Antibody mutations against a DUF3509 domain-containing protein

The target was a DUF3509 domain-containing protein from an Alphaproteobacteria bacterium.

Target sequence: MSHASNDPMLELLAQSLIAWRIAGSIRRTSGGAILLRAGRKEIRIEPAPNNLPFRWMVGVDGRERGAISLLAVLRQVRAAIDPGYTPNNRVRIAVSPPVPS

Starting antibody Fv, numbered sequentially along each of VH and VL: VH: EVQLQESGPGLVKPSETLSLTCTVSGFSLDLYYISWVRQPPGKGLEWLGVMLLLGDTNYNSVFKSRLTISKDNSKNQVSLKLSSVTAADTAVYYCARVGYLPVGFDYWGQGTLVTVSS VL: DIVLTQSPDSLAVSLGERATINCRASESLVALGLNLLHWFQQKPGQPPKLLIYRASNRASGIPDRFSGSGSRTDFTLTISSLQAEDVAVYYCHQGASTTQTFGGGTKVEIK

Structure prediction before any mutation:
Amino acid sequence: MSHASNDPMLELLAQSLIAWRIAGSIRRTSGGAILLRAGRKEIRIEPAPNNLPFRWMVGVDGRERGAISLLAVLRQVRAAIDPGYTPNNRVRIAVSPPVPS
Amino acid sequence: EVQLQESGPGLVKPSETLSLTCTVSGFSLDLYYISWVRQPPGKGLEWLGVMLLLGDTNYNSVFKSRLTISKDNSKNQVSLKLSSVTAADTAVYYCARVGYLPVGFDYWGQGTLVTVSS
Amino acid sequence: DIVLTQSPDSLAVSLGERATINCRASESLVALGLNLLHWFQQKPGQPPKLLIYRASNRASGIPDRFSGSGSRTDFTLTISSLQAEDVAVYYCHQGASTTQTFGGGTKVEIK
Repeated sequence: MSHASNDPMLELLAQSLIAWRIAGSIRRTSGGAILLRAGRKEIRIEPAPNNLPFRWMVGVDGRERGAISLLAVLRQVRAAIDPGYTPNNRVRIAVSPPVPS
Repeated sequence: EVQLQESGPGLVKPSETLSLTCTVSGFSLDLYYISWVRQPPGKGLEWLGVMLLLGDTNYNSVFKSRLTISKDNSKNQVSLKLSSVTAADTAVYYCARVGYLPVGFDYWGQGTLVTVSS
Repeated sequence: DIVLTQSPDSLAVSLGERATINCRASESLVALGLNLLHWFQQKPGQPPKLLIYRASNRASGIPDRFSGSGSRTDFTLTISSLQAEDVAVYYCHQGASTTQTFGGGTKVEIK
């Protein structure tokens, strides 16, 4: 779709799809939601209603979930479209161990 | 103000591990990918790898067996380690933010020279 | 890996004249319908500076004498009227693959 110069969320998602090596399509709809199709899924991202404790709503094949951060949006999108991704991080945090120099 | 600053030893002996840190300010590592790029003296730019928002990395295939890129969001730091260095690894090392308005490496550190010499 | 071949390796141009730099990719740089080819300027002792992103879009603060064109595998950076401050090395860069690459660079000098 459009080469919109002021669409940071669309650009972030596009860069992420490339980095994850996931083929698909992405566009901003006329209604203001981002529509992403990849991994045989249809994903819709839009601002959350003001009365909810979320910044975004992420719909995967018609089922919506809230997201409070950009990382939460990326985790939900990737979990839906990348079969090799393991989204559960409740046991571990990402920490780089010290490397002897 | 967006800033990136590379730091680490300027001299590394052959066969040892080169270790650099990129300290960022003015933006969150939760929001931007960080890439490492190097430039041997008098030569062109070489992309090394990128740290993704979800904590995984993509590495240049030539360097993949010797590279580790890691991050610590609480310290605003992204680290580079390159093992088994030789004189060919002498270069200025840059970290750069991967922007998305505009797309590309929109902010760069000043660079730090690492010399590999016995 | 995608190889980016820049031509020429160096270029001498009189002040006020046009400078043209080419970048050719070994495979298409189109991903998600976008040409993921970018141009950087590097002056001595400085980090690179983004000039043009996605083949043809000027980055913020870049003078309109800089323009980019091309698609898929063949791209051109044009400086319509060379100024003294444009003496630099210019690099193309691709973000279309998970292994990103730069061209070899083109040094632009005043004739």

All structures and changes in binding described here were computed, not measured.

The first candidate changed L to E at VH position 53 and L to N at VH position 101. In CDR-H2, L53 had packed against target L12 and L74, while L101 in CDR-H3 lay against target S5 and N6. Predicted binding was far weaker, and the starting design remained the parent sequence. No reliable bound arrangement emerged. Burying a carboxylate between leucines would be costly, although either mutation could have contributed.

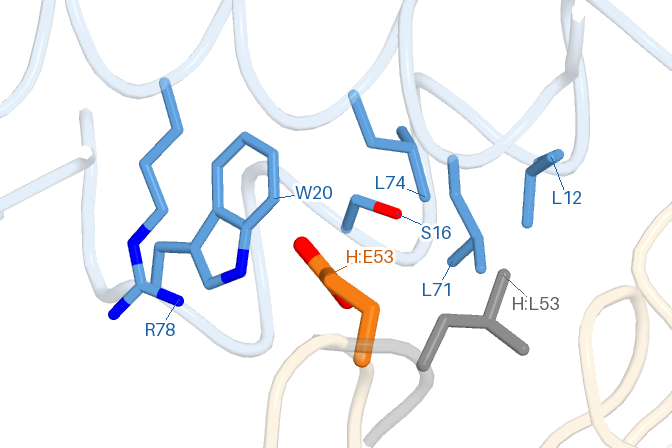
L to E at VH 53, overlaid on the parent's pose, with the old side chain gray, the new one orange and target residues including L12 and L74 blue. Dashes in these pictures mark polar contacts in a single prediction; the discussion ignores those that don't recur across predictions.

Next came Y to W at VH position 100 with T to D at VL position 98. Y100 had rested on target P8, E11 and L12; T98 had touched target A19 and hydrogen-bonded to R21. The pair brought a large predicted loss and was dropped. The antibody could not be placed with confidence. Tryptophan may have been too broad, or aspartate costly to desolvate despite the nearby arginine.

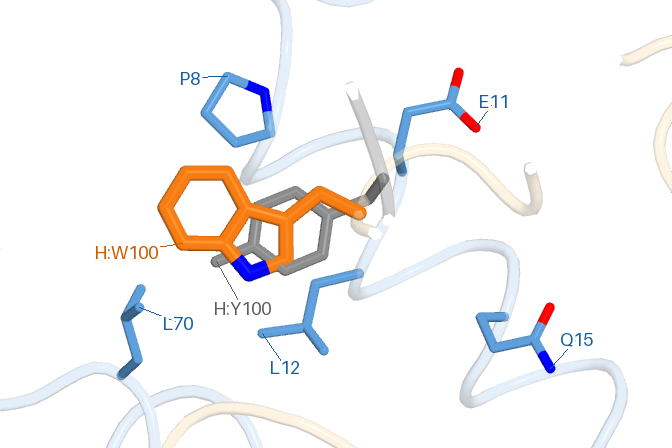
Y to W at VH 100, with target P8, E11 and L12.

Another candidate changed G to M at VH position 99, where the backbone had hydrogen-bonded to target Q15. This mutation was predicted to impair binding severely and was not kept. The binding mode became uncertain. Glycine probably allowed a close approach or a loop conformation that methionine could not accommodate.

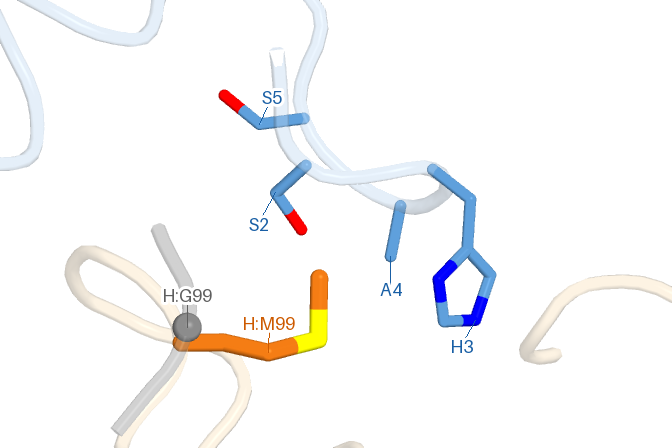
G to M at VH 99, with target S2, H3, A4 and S5.

Two VH mutations followed, L to M at position 52 and Y to F at position 100. The leucine had packed on target A19, and the tyrosine on P8, E11 and L12. The modelled interaction got much weaker, so the parent sequence stood. The antibody shifted, leaving M52 only grazing target A19 and W20, while F100 kept P8 and L12 but lost E11. A polar tip may matter beside that glutamate, though methionine could also have disturbed the fit.

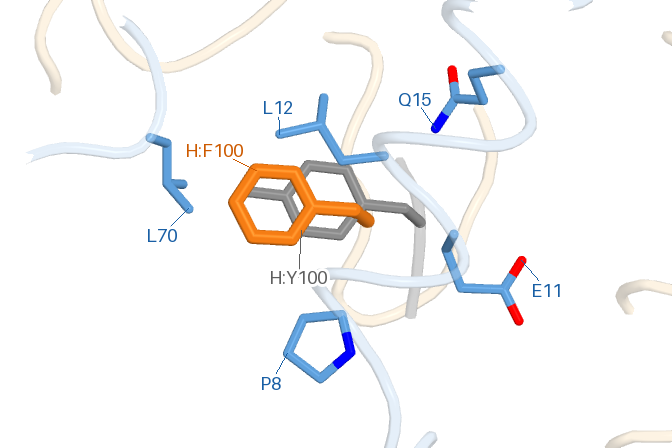
Y to F at VH 100, with target P8, E11 and L12.

VH position 53, which contacted target L12 and L74, was then changed from L to Y. Predicted binding fell sharply, and leucine stayed. No dependable complex was obtained. Taken with the glutamate candidate, this suggested a snug, nonpolar site unsuited to either a charge or a large ring.

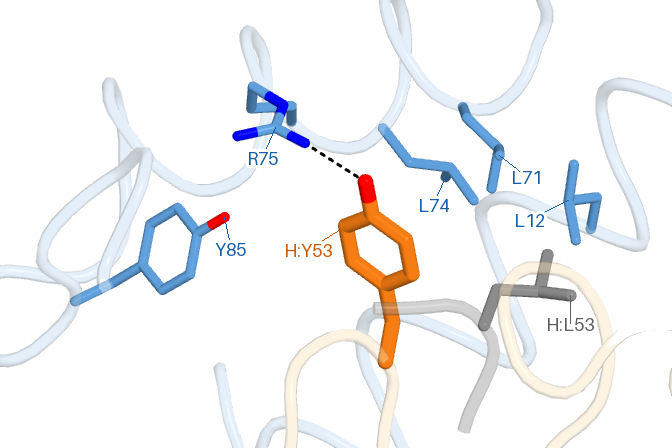
L to Y at VH 53, with target L12, L71 and L74.

A candidate then combined Y to F at VH position 100 with Y to L at VL position 53. The VH tyrosine had covered target P8, E11 and L12, whereas the VL framework tyrosine only brushed S5. The result was a large predicted loss, and both were discarded. In a displaced complex, F100 merely skimmed target A4, E11 and Q15, and VL L53 had no stable partner. VH L101 took over the E11 contact from VH V103. Phenylalanine had again accompanied a shift, implicating the missing hydroxyl without isolating it.

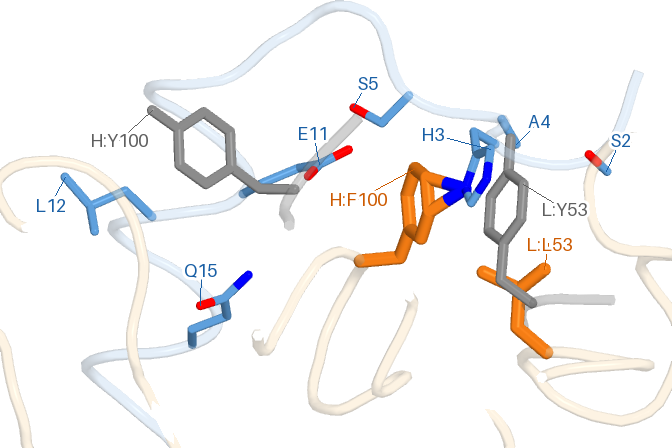
Y to F at VH 100 and Y to L at VL 53, with target A4, S5, E11 and Q15.

The next pairing was L to Y at VH position 54 and L to I at VL position 34. VH L54 had nestled among target L74, R75, R78 and Y85; VL L34 made no lasting target contact. Binding was predicted to be far weaker, and the parent sequence was retained. The model gave no trustworthy placement. Crowding by the tyrosine seemed the likelier cause, although isoleucine might have altered CDR-L1.

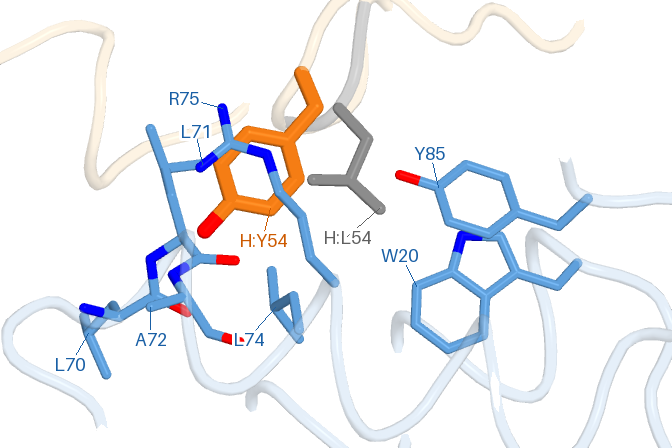
L to Y at VH 54, overlaid on the parent's pose, with target W20, L74, R75 and Y85.

In CDR-H3, V to P at VH position 103 replaced a residue that lay against target E11. This was predicted to improve binding, and the candidate became the parent sequence. Proline kept the E11 contact, and VL L32 picked up target I26. Because proline restricts the backbone, it may have held the loop in a shape suited to binding.

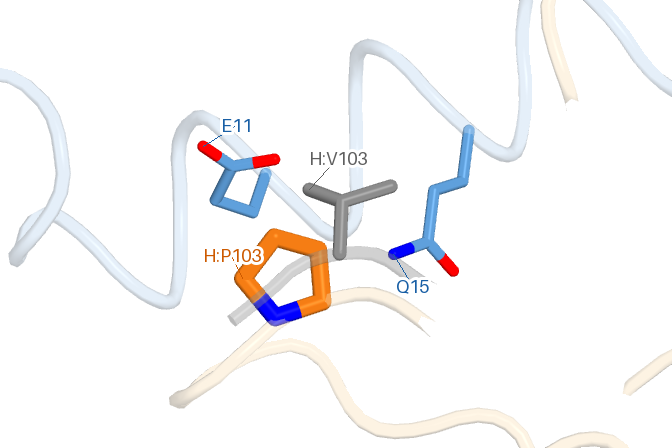
V to P at VH 103, with target E11 and Q15.

That sequence received Y to F at VH position 33 and P to E at VH position 103. Y33 had hydrogen-bonded to target S16, and P103 had packed on E11. The modelled interaction got weaker, so neither was carried forward. The antibody moved: F33 lay on target Q15, and E103 scarcely reached H3 and A4. VH Y100 lost target L12, and VH L101 traded N6 and P8 for E11. Repulsion between E103 and target E11, along with removal of the proline, offered a plausible explanation, though the effect of F33 could not be separated.

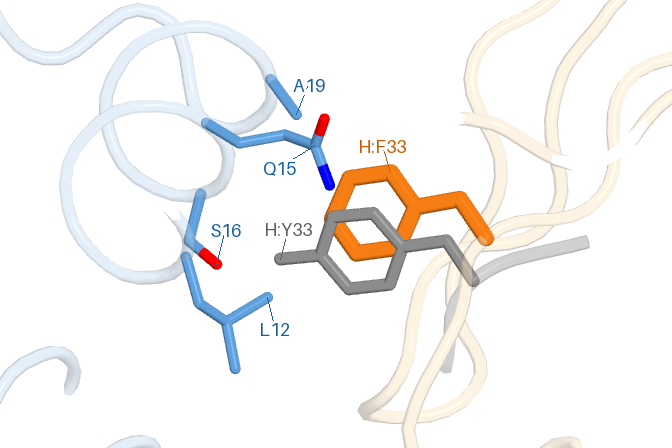
Y to F at VH 33, with target Q15 and S16.

The following candidate had L to Q at VH position 101 and T to A at VL position 98. In the parent, L101 touched target N6 and P8, and T98 touched A19 and R21. Predicted binding was stronger, and both mutations entered the parent sequence. Q101 kept only P8, while A98 retained both neighbors. The contacts did not explain the gain; glutamine may simply have suited a partly exposed position better than leucine.

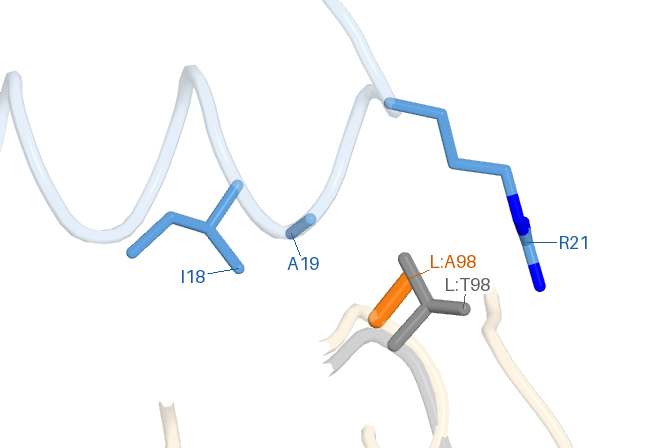
T to A at VL 98, with target I18, A19 and R21.

L to R at VH position 54 altered a residue now surrounded by target W20, L74, R75, R78 and Y85. A large predicted loss followed, and leucine was kept. No convincing bound structure was found. Arginine would have brought positive charge close to R75 and R78 and, like the earlier tyrosine, more bulk to a site that leucine seemed to fill well.

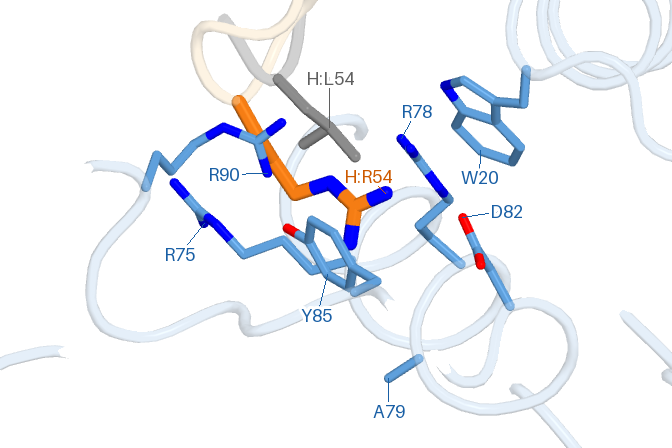
L to R at VH 54, overlaid on the parent's pose, with target W20, R75, R78 and Y85.

At VL position 99, T to V changed a residue with only a glancing contact to target R21. Predicted binding was essentially unchanged, as was the parent sequence. Valine made the same marginal contact, suggesting that the threonine hydroxyl contributed little.

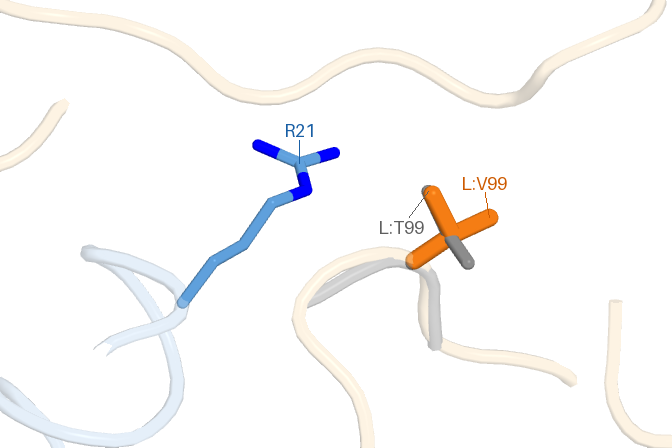
T to V at VL 99, with target R21.

Y to P at VH position 33 was then paired with L to F at VL position 36. Y33 had packed on target L12 and hydrogen-bonded to S16, while L36 only grazed I18. The modelled interaction got stronger, and this became the parent sequence. P33 made no steady target contact, but F36 settled against I18. The larger ring may have filled a gap, and proline may have stiffened CDR-H1. Neither could be credited alone, but the hydrogen bond to S16 was dispensable in this combination.

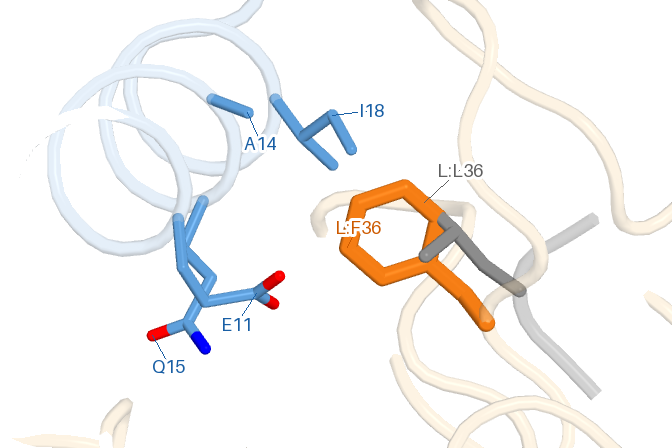
L to F at VL 36, with target A14, Q15 and I18.

Another candidate carried Q to S at VH position 101 and A to P at VL position 98. Q101 had touched target P8, and A98 had touched A19 and R21. There was no clear predicted gain or loss, and the parent sequence stayed. S101 still reached P8, while P98 kept R21 and exchanged A19 for I18. Both positions appeared to tolerate small, uncharged alternatives.

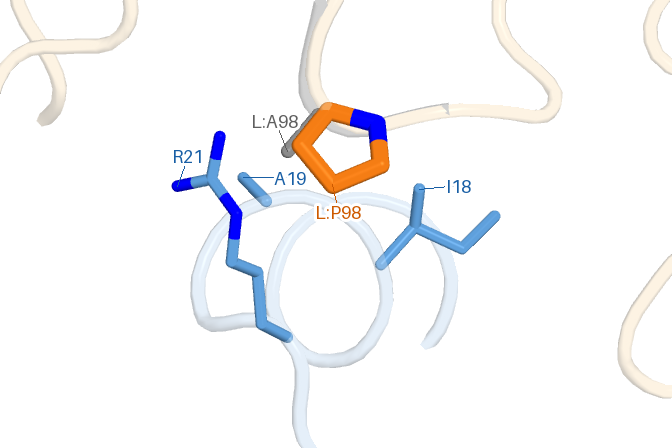
A to P at VL 98, with target I18, A19 and R21.

Y to R at VH position 100 came with S to A at VL position 97. The tyrosine had packed on target P8, E11 and L12, and the serine lightly touched I18. The modelled interaction stayed about the same, so neither was adopted. Both new residues kept those contacts, although VH L53 lost target L12 and VH L54 lost L71. Arginine, like tyrosine, has a nonpolar stretch ending in a polar group, which may explain why it fitted beside E11.

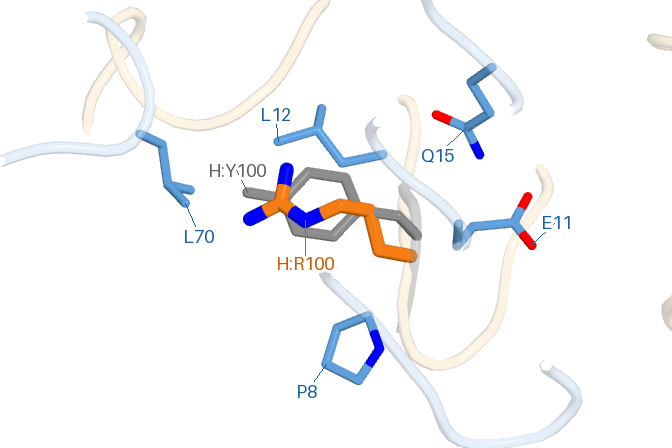
Y to R at VH 100, with target P8, E11 and L12.

Y to R at VH position 100 was also combined with D to N at VH position 56. Y100 had contacted target P8, E11 and L12, and D56 had formed a salt bridge with target R78. This pair was predicted to impair binding and was set aside. N56 made only a hydrogen bond to R78, while R100 kept the tyrosine's neighbors. VH L53 and L54 again lost target L12 and L71, respectively, and VL L32 exchanged target I18 for G24. Since the other R100 candidate had been neutral, losing the salt bridge was the likelier cause.

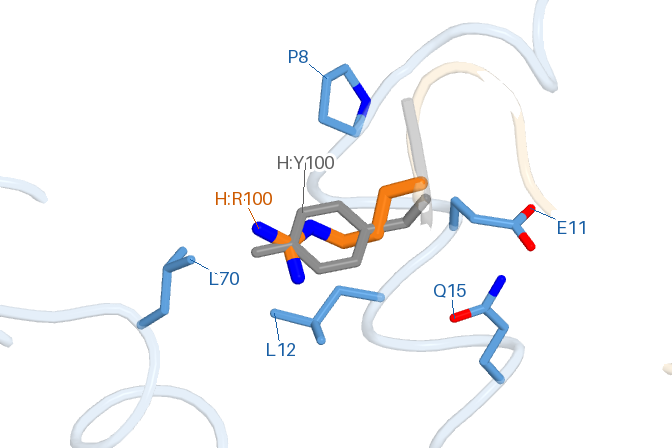
Y to R at VH 100, with target P8, E11, L12 and Q15.

The best design overall carried P33, Q101 and P103 in VH, with F36 and A98 in VL. Its interface was modelled with confidence, and its predicted binding was far stronger than at the start.

Final sequence: VH: EVQLQESGPGLVKPSETLSLTCTVSGFSLDLYPISWVRQPPGKGLEWLGVMLLLGDTNYNSVFKSRLTISKDNSKNQVSLKLSSVTAADTAVYYCARVGYQPPGFDYWGQGTLVTVSS VL: DIVLTQSPDSLAVSLGERATINCRASESLVALGLNFLHWFQQKPGQPPKLLIYRASNRASGIPDRFSGSGSRTDFTLTISSLQAEDVAVYYCHQGASATQTFGGGTKVEIK

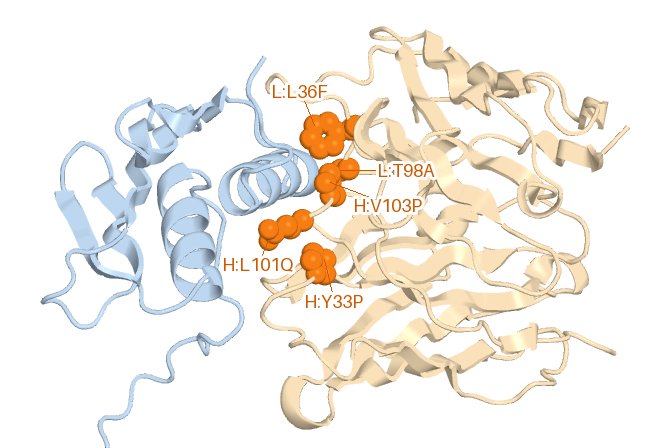
The final complex, with the target pale blue, the antibody pale orange and side chains that differ from the start as orange spheres.

Against this largely helical surface, the predictions favored leucines at VH 53 and 54, fitted against target L12, L74 and their neighbors, and a negative charge at VH 56 facing target R78. In CDR-H3 they favored glycine at 99 beside target Q15, proline at 103 beside E11, and a long, polar-tipped residue at 100, tyrosine or arginine, across P8, E11 and L12. Hydrophobic VL L32 and F36 covered target I18, with F36 favored in combination with VH P33. Neutral polar residues suited VH 101, and small uncharged ones suited VL 98.

The clearest mutations to avoid, each giving a large predicted loss alone, were tyrosine at VH 53, arginine at VH 54 and methionine at VH 99. With less certainty, because they came in pairs, the predictions also disfavored glutamate at VH 53 or 103, tyrosine at VH 54, asparagine at VH 56, and phenylalanine or tryptophan at VH 100.